Scientist: The surface this minibinder covers is a hydrophobic groove with a polar rim, on bovine SCP2 sterol-binding domain-containing protein 1.

Target: MWKRIDHQLKIKAGDGPQAGQFKELGPGREPAVPHPLSLSEFQTVPVFEDISQHVKEVGSQLVKKVNAIFQLDITKDGKTVHQWTIDLKNGSGDTYRGPARLPADTVFTIPEPVFMELILGKMNPQKAFLAGKFKVSGKVLLGQKLERVFKDWAKW

Starting binder: LLRVLTRMMLAAAILQAIEQKAREAGSEELRRRLMARFERFADENDGKDNLEGMSRLIDEIQAQ

Predicted complex (target, then binder):
Amino acid sequence: MWKRIDHQLKIKAGDGPQAGQFKELGPGREPAVPHPLSLSEFQTVPVFEDISQHVKEVGSQLVKKVNAIFQLDITKDGKTVHQWTIDLKNGSGDTYRGPARLPADTVFTIPEPVFMELILGKMNPQKAFLAGKFKVSGKVLLGQKLERVFKDWAKW
Amino acid sequence: LLRVLTRMMLAAAILQAIEQKAREAGSEELRRRLMARFERFADENDGKDNLEGMSRLIDEIQAQ
Repeated sequence: MWKRIDHQLKIKAGDGPQAGQFKELGPGREPAVPHPLSLSEFQTVPVFEDISQHVKEVGSQLVKKVNAIFQLDITKDGKTVHQWTIDLKNGSGDTYRGPARLPADTVFTIPEPVFMELILGKMNPQKAFLAGKFKVSGKVLLGQKLERVFKDWAKW
Repeated sequence: LLRVLTRMMLAAAILQAIEQKAREAGSEELRRRLMARFERFADENDGKDNLEGMSRLIDEIQAQ
């Protein structure tokens, strides 16, 4: 765990430092993040861990009903700082960090603060979309398929 | 999370349907009316999921 993440580091004794692709920055390509994990990054990780657990529990049913891959590009200052993929098309489903390994059906491009407000229920997605606060690319009619899945699925 | 993503996709799908129908009719007036309907829907459902209502709105626009 690296990263000189903000003040809130994950303070695990064995992981204080870290390394790897952590890198030294330079000019930032890839550690394009100029700071350690921000507070909003710390808040978004649990959201994805929760969906990852849900996919482990019911992924094969979700794959049959949804049959789609979703990619989330979370941005800061116009640059993607996180990418997460929810694959409900292949196998028994999977969630992972990074861009979709197979072509995504729908890609969401969402600034970090907007993402947090949407997840926390503090922002109306329809109004936010009309105001241009996030972008959805690809197969948007999959939303109707998901509406039907939620209608039929009591666990949502 | 998935419910939020669904609402985001449905919002985009509503706009897509509006633009397709206005283009087919060659009518900017139709586009404005349908956009006003979408804006009213968003206001009336502030704070609510109403996924079924969003899906129904798409179907109604496509039937124009």

How do they fit together?

Colleague: The binder's first helix fills the groove, while its second and third meet rim residues such as the target's Q126, K127 and Q144. All structures and binding effects here are computed rather than measured.

Scientist: Is the binder's L51I mutant worth synthesizing for tighter binding?

Colleague: No, the prediction is that it probably binds worse. This third-helix position lies against the target's E147 and F150 with either side chain. Elsewhere, some packing on target Q126 and a backbone hydrogen bond to N124 disappear, so isoleucine's branching near the backbone may shift the fit.

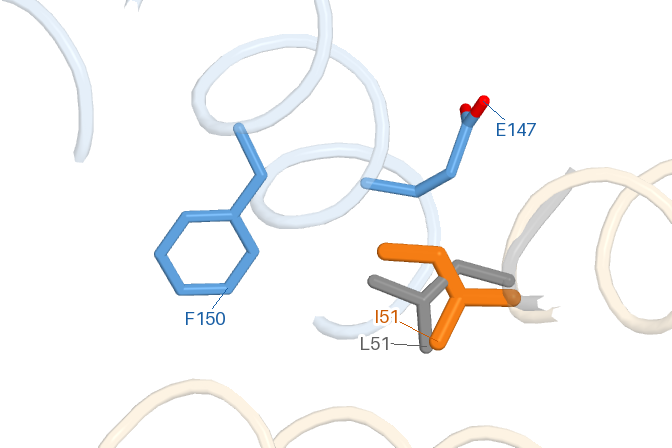
L51I beside target E147 and F150, with the old binder laid onto the new pose, the old side chain gray, the new orange and target residues blue. These views use one predicted model apiece and draw its polar contacts as dashes; a bond that most other predictions lack is treated as absent in the text.

Scientist: Would L5M+A11L count as affinity-maturing?

Colleague: No, it probably erodes predicted affinity. Both first-helix residues reach further: methionine adds target F70 and I86 to L72 and F108, and leucine adds target P125 to Q126 and F129. But binder M8 loses target L118. Crowding is possible, though neither replacement can be blamed individually.

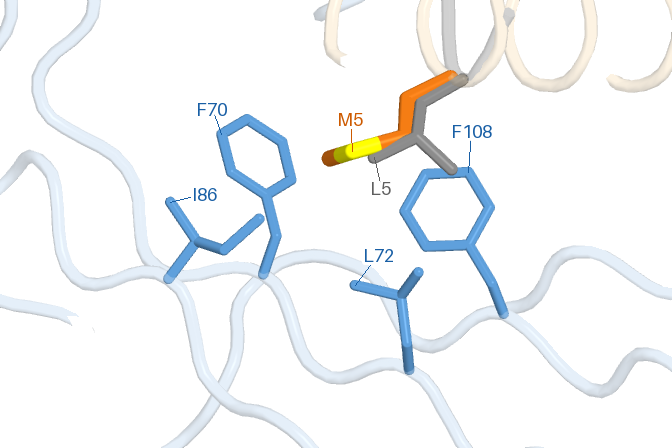
L5M with target F70, L72, I86 and F108.

Scientist: Does L5Y make this a better binder?

Colleague: No, a worse one, as modelled. Tyrosine keeps target F108 but trades L72 for F70, and binder M8 loses target I110 and L118. A bulky ring with a hydroxyl may fit this greasy pocket less well than leucine.

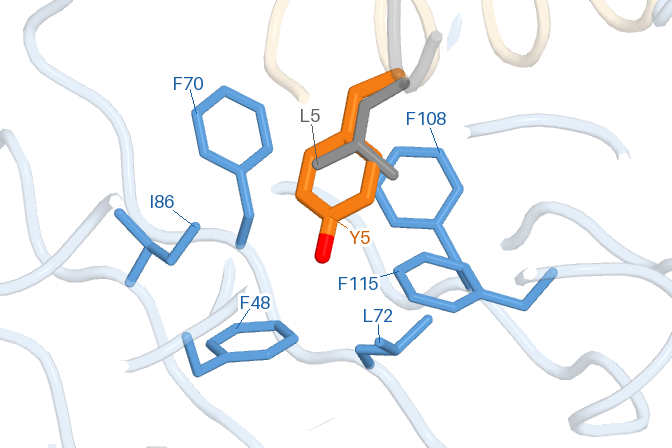
L5Y among target F48, F70, L72, I86, F108 and F115.

Scientist: Quick question: does M54Q help it bind?

Colleague: Yes, predicted binding goes up slightly. On the third helix, methionine only rests against target Q126. Glutamine keeps that contact and adds a hydrogen bond, plausibly a better match for the polar rim. This mutant becomes the current lead.

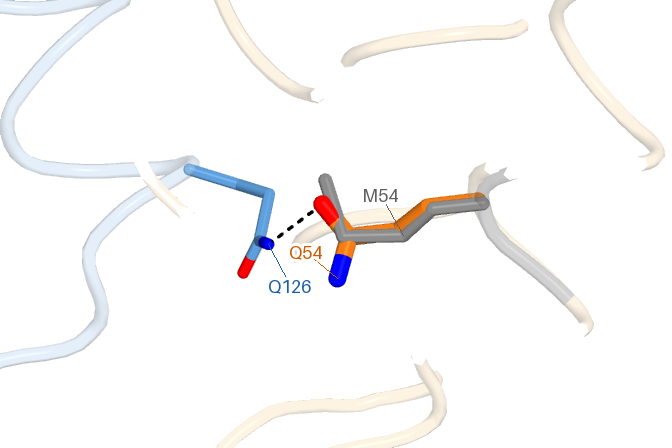
M54Q beside target Q126.

Scientist: Is adding D59N worth a synthesis?

Colleague: Probably not; predicted binding looks unchanged, so D59 stays. Both aspartate and asparagine hydrogen-bond from the third helix to target Q144, suggesting that this contact needs no charge.

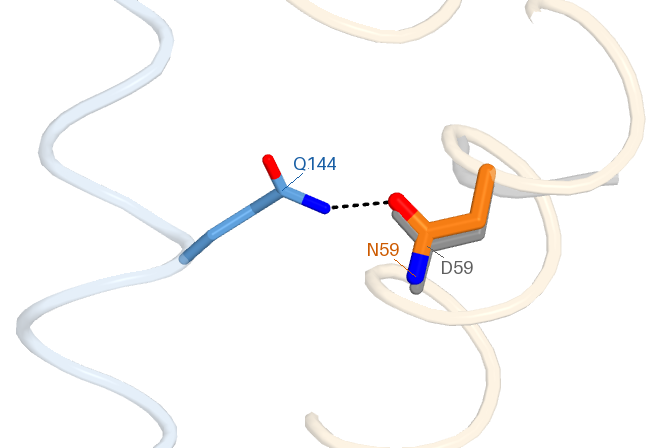
D59N beside target Q144.

Scientist: Would F38V mature affinity?

Colleague: Yes, it is predicted to. On the second helix, phenylalanine touches target Q126 and L130. Valine keeps only Q126 here, but binder L15 picks up target L130, and binder A11 gains a backbone hydrogen bond to Q126. Removing the ring may let the first helix settle against the rim. The current lead is now M54Q+F38V.

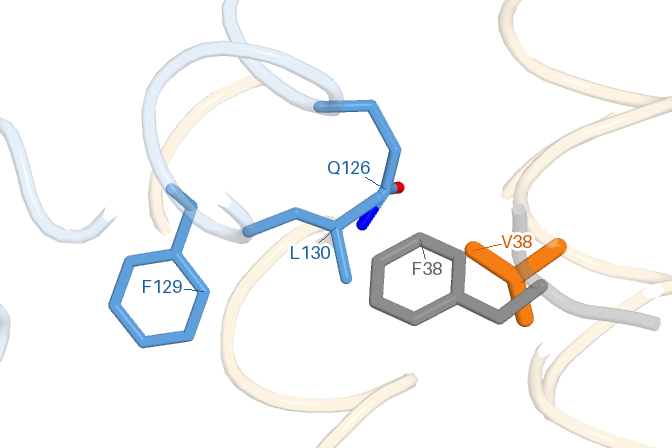
F38V with target Q126, F129 and L130.

Scientist: Does L5R make a better binder?

Colleague: No, a far worse one by prediction. Leucine nestles against target L72 and F108, whereas the arginine mutant cannot be placed reliably, leaving no contacts to interpret. The likely cost is burying a charge in a hydrophobic pocket.

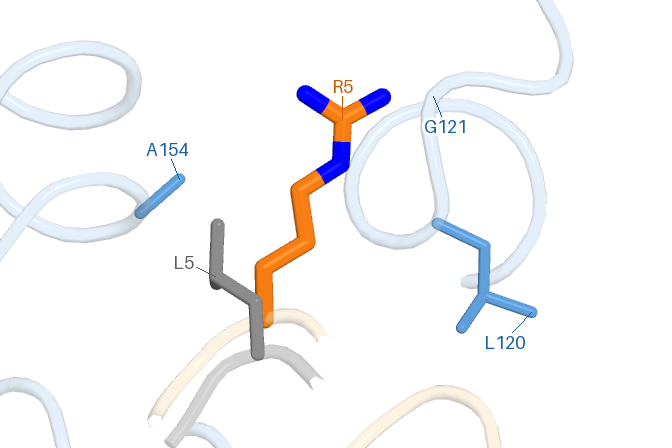
L5R with target L120, G121 and A154, the old binder laid onto the new pose.

Scientist: Does D46P improve binding?

Colleague: No, it is expected to bind worse. This loop aspartate hydrogen-bonds to target N124 and forms a salt bridge with K127. Proline's side chain can do neither and only grazes N124, which probably explains the decline.

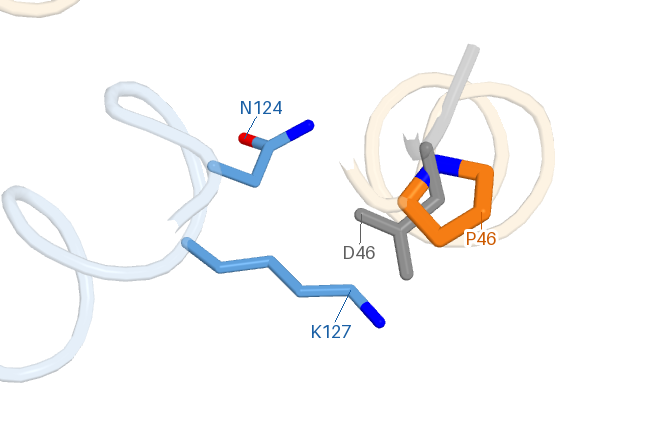
D46P with target N124 and K127.

Scientist: Is Q20E+L51M worth making?

Colleague: Likely yes, for a slight predicted gain, and both replacements join the current lead. Position 20, on the first helix, has no consistent target contact either way. Methionine at 51 keeps target F150 but loses E147, and the backbone hydrogen bond to target N124 moves from binder A42 to N45. These contacts don't explain the gain or show which replacement supplies it.

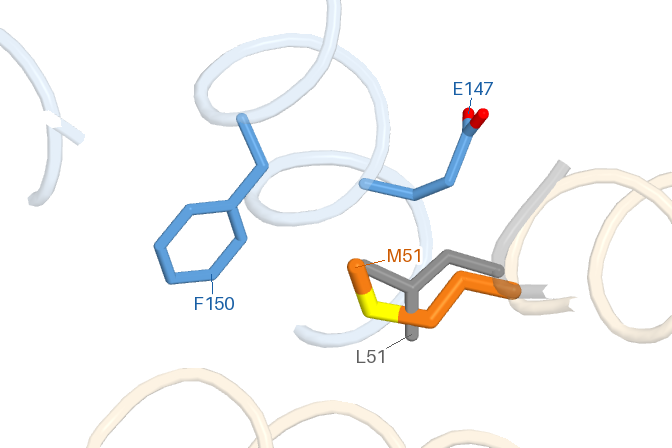
L51M with target E147 and F150.

Scientist: Would V38L+N45Q be affinity-maturing?

Colleague: No, it sharply erodes computed affinity. Both second-helix positions keep their target partners: Q126 and L130 for 38, N124 for 45. In the groove, however, binder L1, L2 and T6 lose target L72, L88 and F150, respectively. Extra bulk at the rim might displace the first helix.

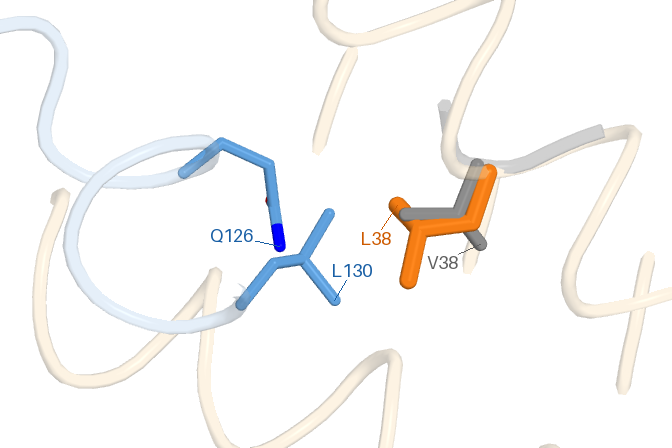
V38L with target Q126 and L130.

Scientist: Does R3I+L15N give a better binder?

Colleague: No, a far worse one in the predictions. On the first helix, isoleucine keeps arginine's contact with target F150, while asparagine at 15 keeps target F129 but loses L130. The third helix also loses packing on target F150 and E147. Either replacement could be responsible.

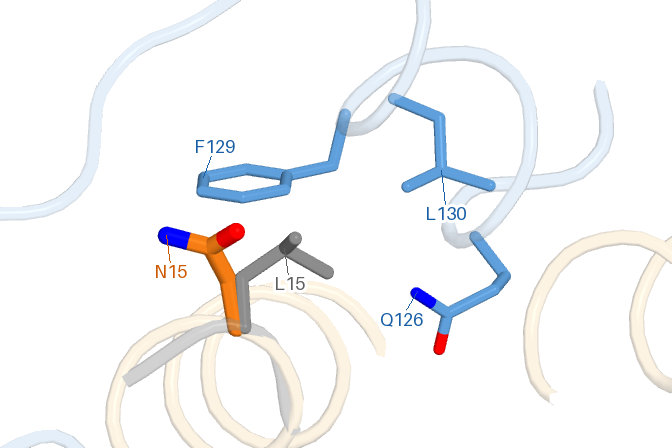
L15N with target Q126, F129 and L130.

Scientist: Does L15Q on its own raise binding?

Colleague: No, modelled binding stays about the same, and L15 remains. Glutamine also keeps target F129 and loses L130, so that loss alone seems tolerable. The previous drop may instead reflect R3I, or asparagine's shorter reach and poorer fit to helices.

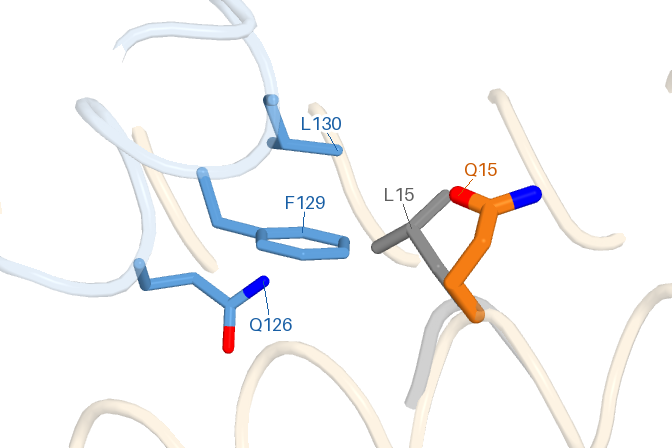
L15Q with target Q126, F129 and L130.

Scientist: Is L1W+R3D worth synthesizing?

Colleague: No, it is predicted to bind far worse. At the binder's tip, leucine touches target I51, L72, F115 and I119. Tryptophan keeps only I51 of these, adding I5, I86 and a hydrogen bond to H54. Aspartate at 3 keeps target F150 and gains W2 and a salt bridge to K10, but sits near the negative D6. Binder R7 and D46 also end up near like charges. Repulsion and disturbed groove packing may outweigh the new bonds.

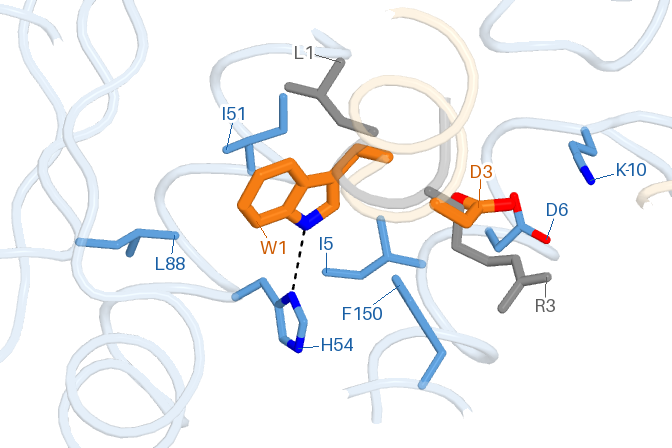
L1W+R3D with target I5, D6, K10, I51, H54, L88 and F150.

Scientist: Would M35L+V38L mature affinity?

Colleague: No, predicted affinity falls. On the second helix, position 35 loses its faint touch on target L130, while 38 keeps Q126 and L130. Binder L15 and A42 lose those target residues, L130 and Q126 respectively. Both mutants containing V38L fare worse, which fits a preference for a small residue there, though neither isolates it.

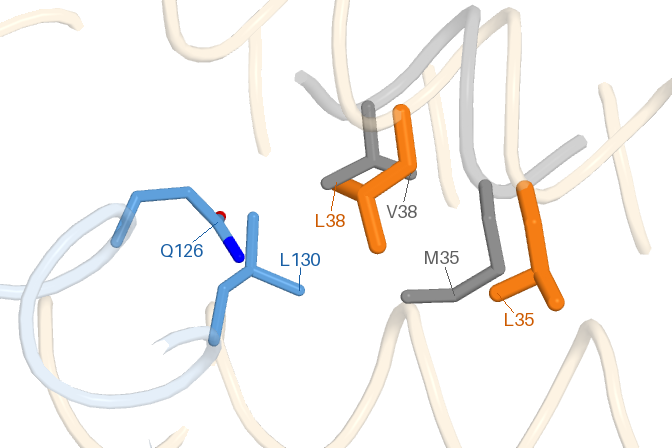
M35L+V38L with target Q126 and L130.

Scientist: Does R7W make it a better binder?

Colleague: No, a much worse one, as computed. Either side chain reaches from the first helix to target P125, but with tryptophan, binder R3 and M51 lose target F150, and binder S55 loses target E147. The rigid ring may shift the binder.

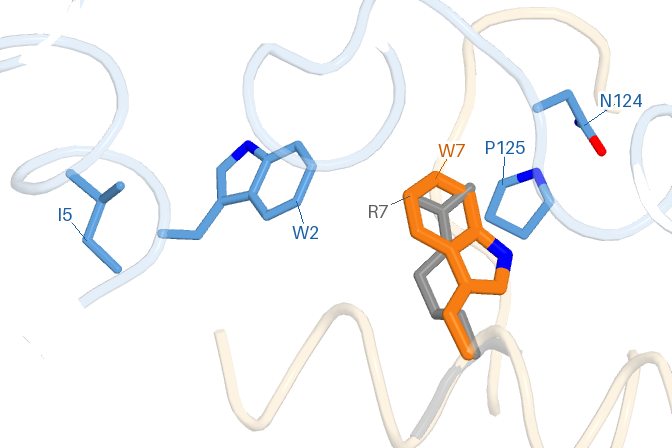
R7W with target W2, I5, N124 and P125.

Scientist: Which design comes out best overall?

Colleague: The one carrying Q20E+F38V+L51M+M54Q. It is predicted to bind far better than the start, with a confidently modelled interface.

Final binder: LLRVLTRMMLAAAILQAIEEKAREAGSEELRRRLMARVERFADENDGKDNMEGQSRLIDEIQAQ

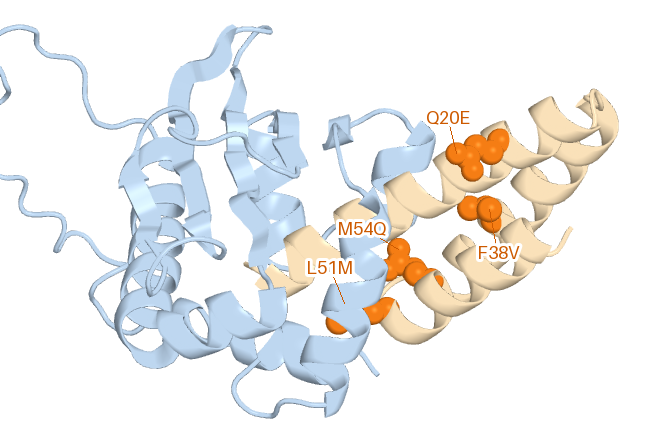
The whole final complex, with the target pale blue, the binder pale orange and the side chains that differ from the start as orange spheres.

Scientist: So what does this target want from a binder?

Colleague: The predictions favor a hydrophobic face in the groove, built from binder L1, L2, V4, L5, M8 and M9, with leucine the best residue tried at 5. At the rim, they favor a small valine at 38 and polar partners: binder Q54 for target Q126, binder D43 and D46 for target K127, and binder S55 and D59 for target Q144. Glutamine at 15 and asparagine at 59 are tolerated. They disfavor arginine or tyrosine at 5, tryptophan at 7, proline at 46, and the tested pairs that replace R3 or enlarge V38.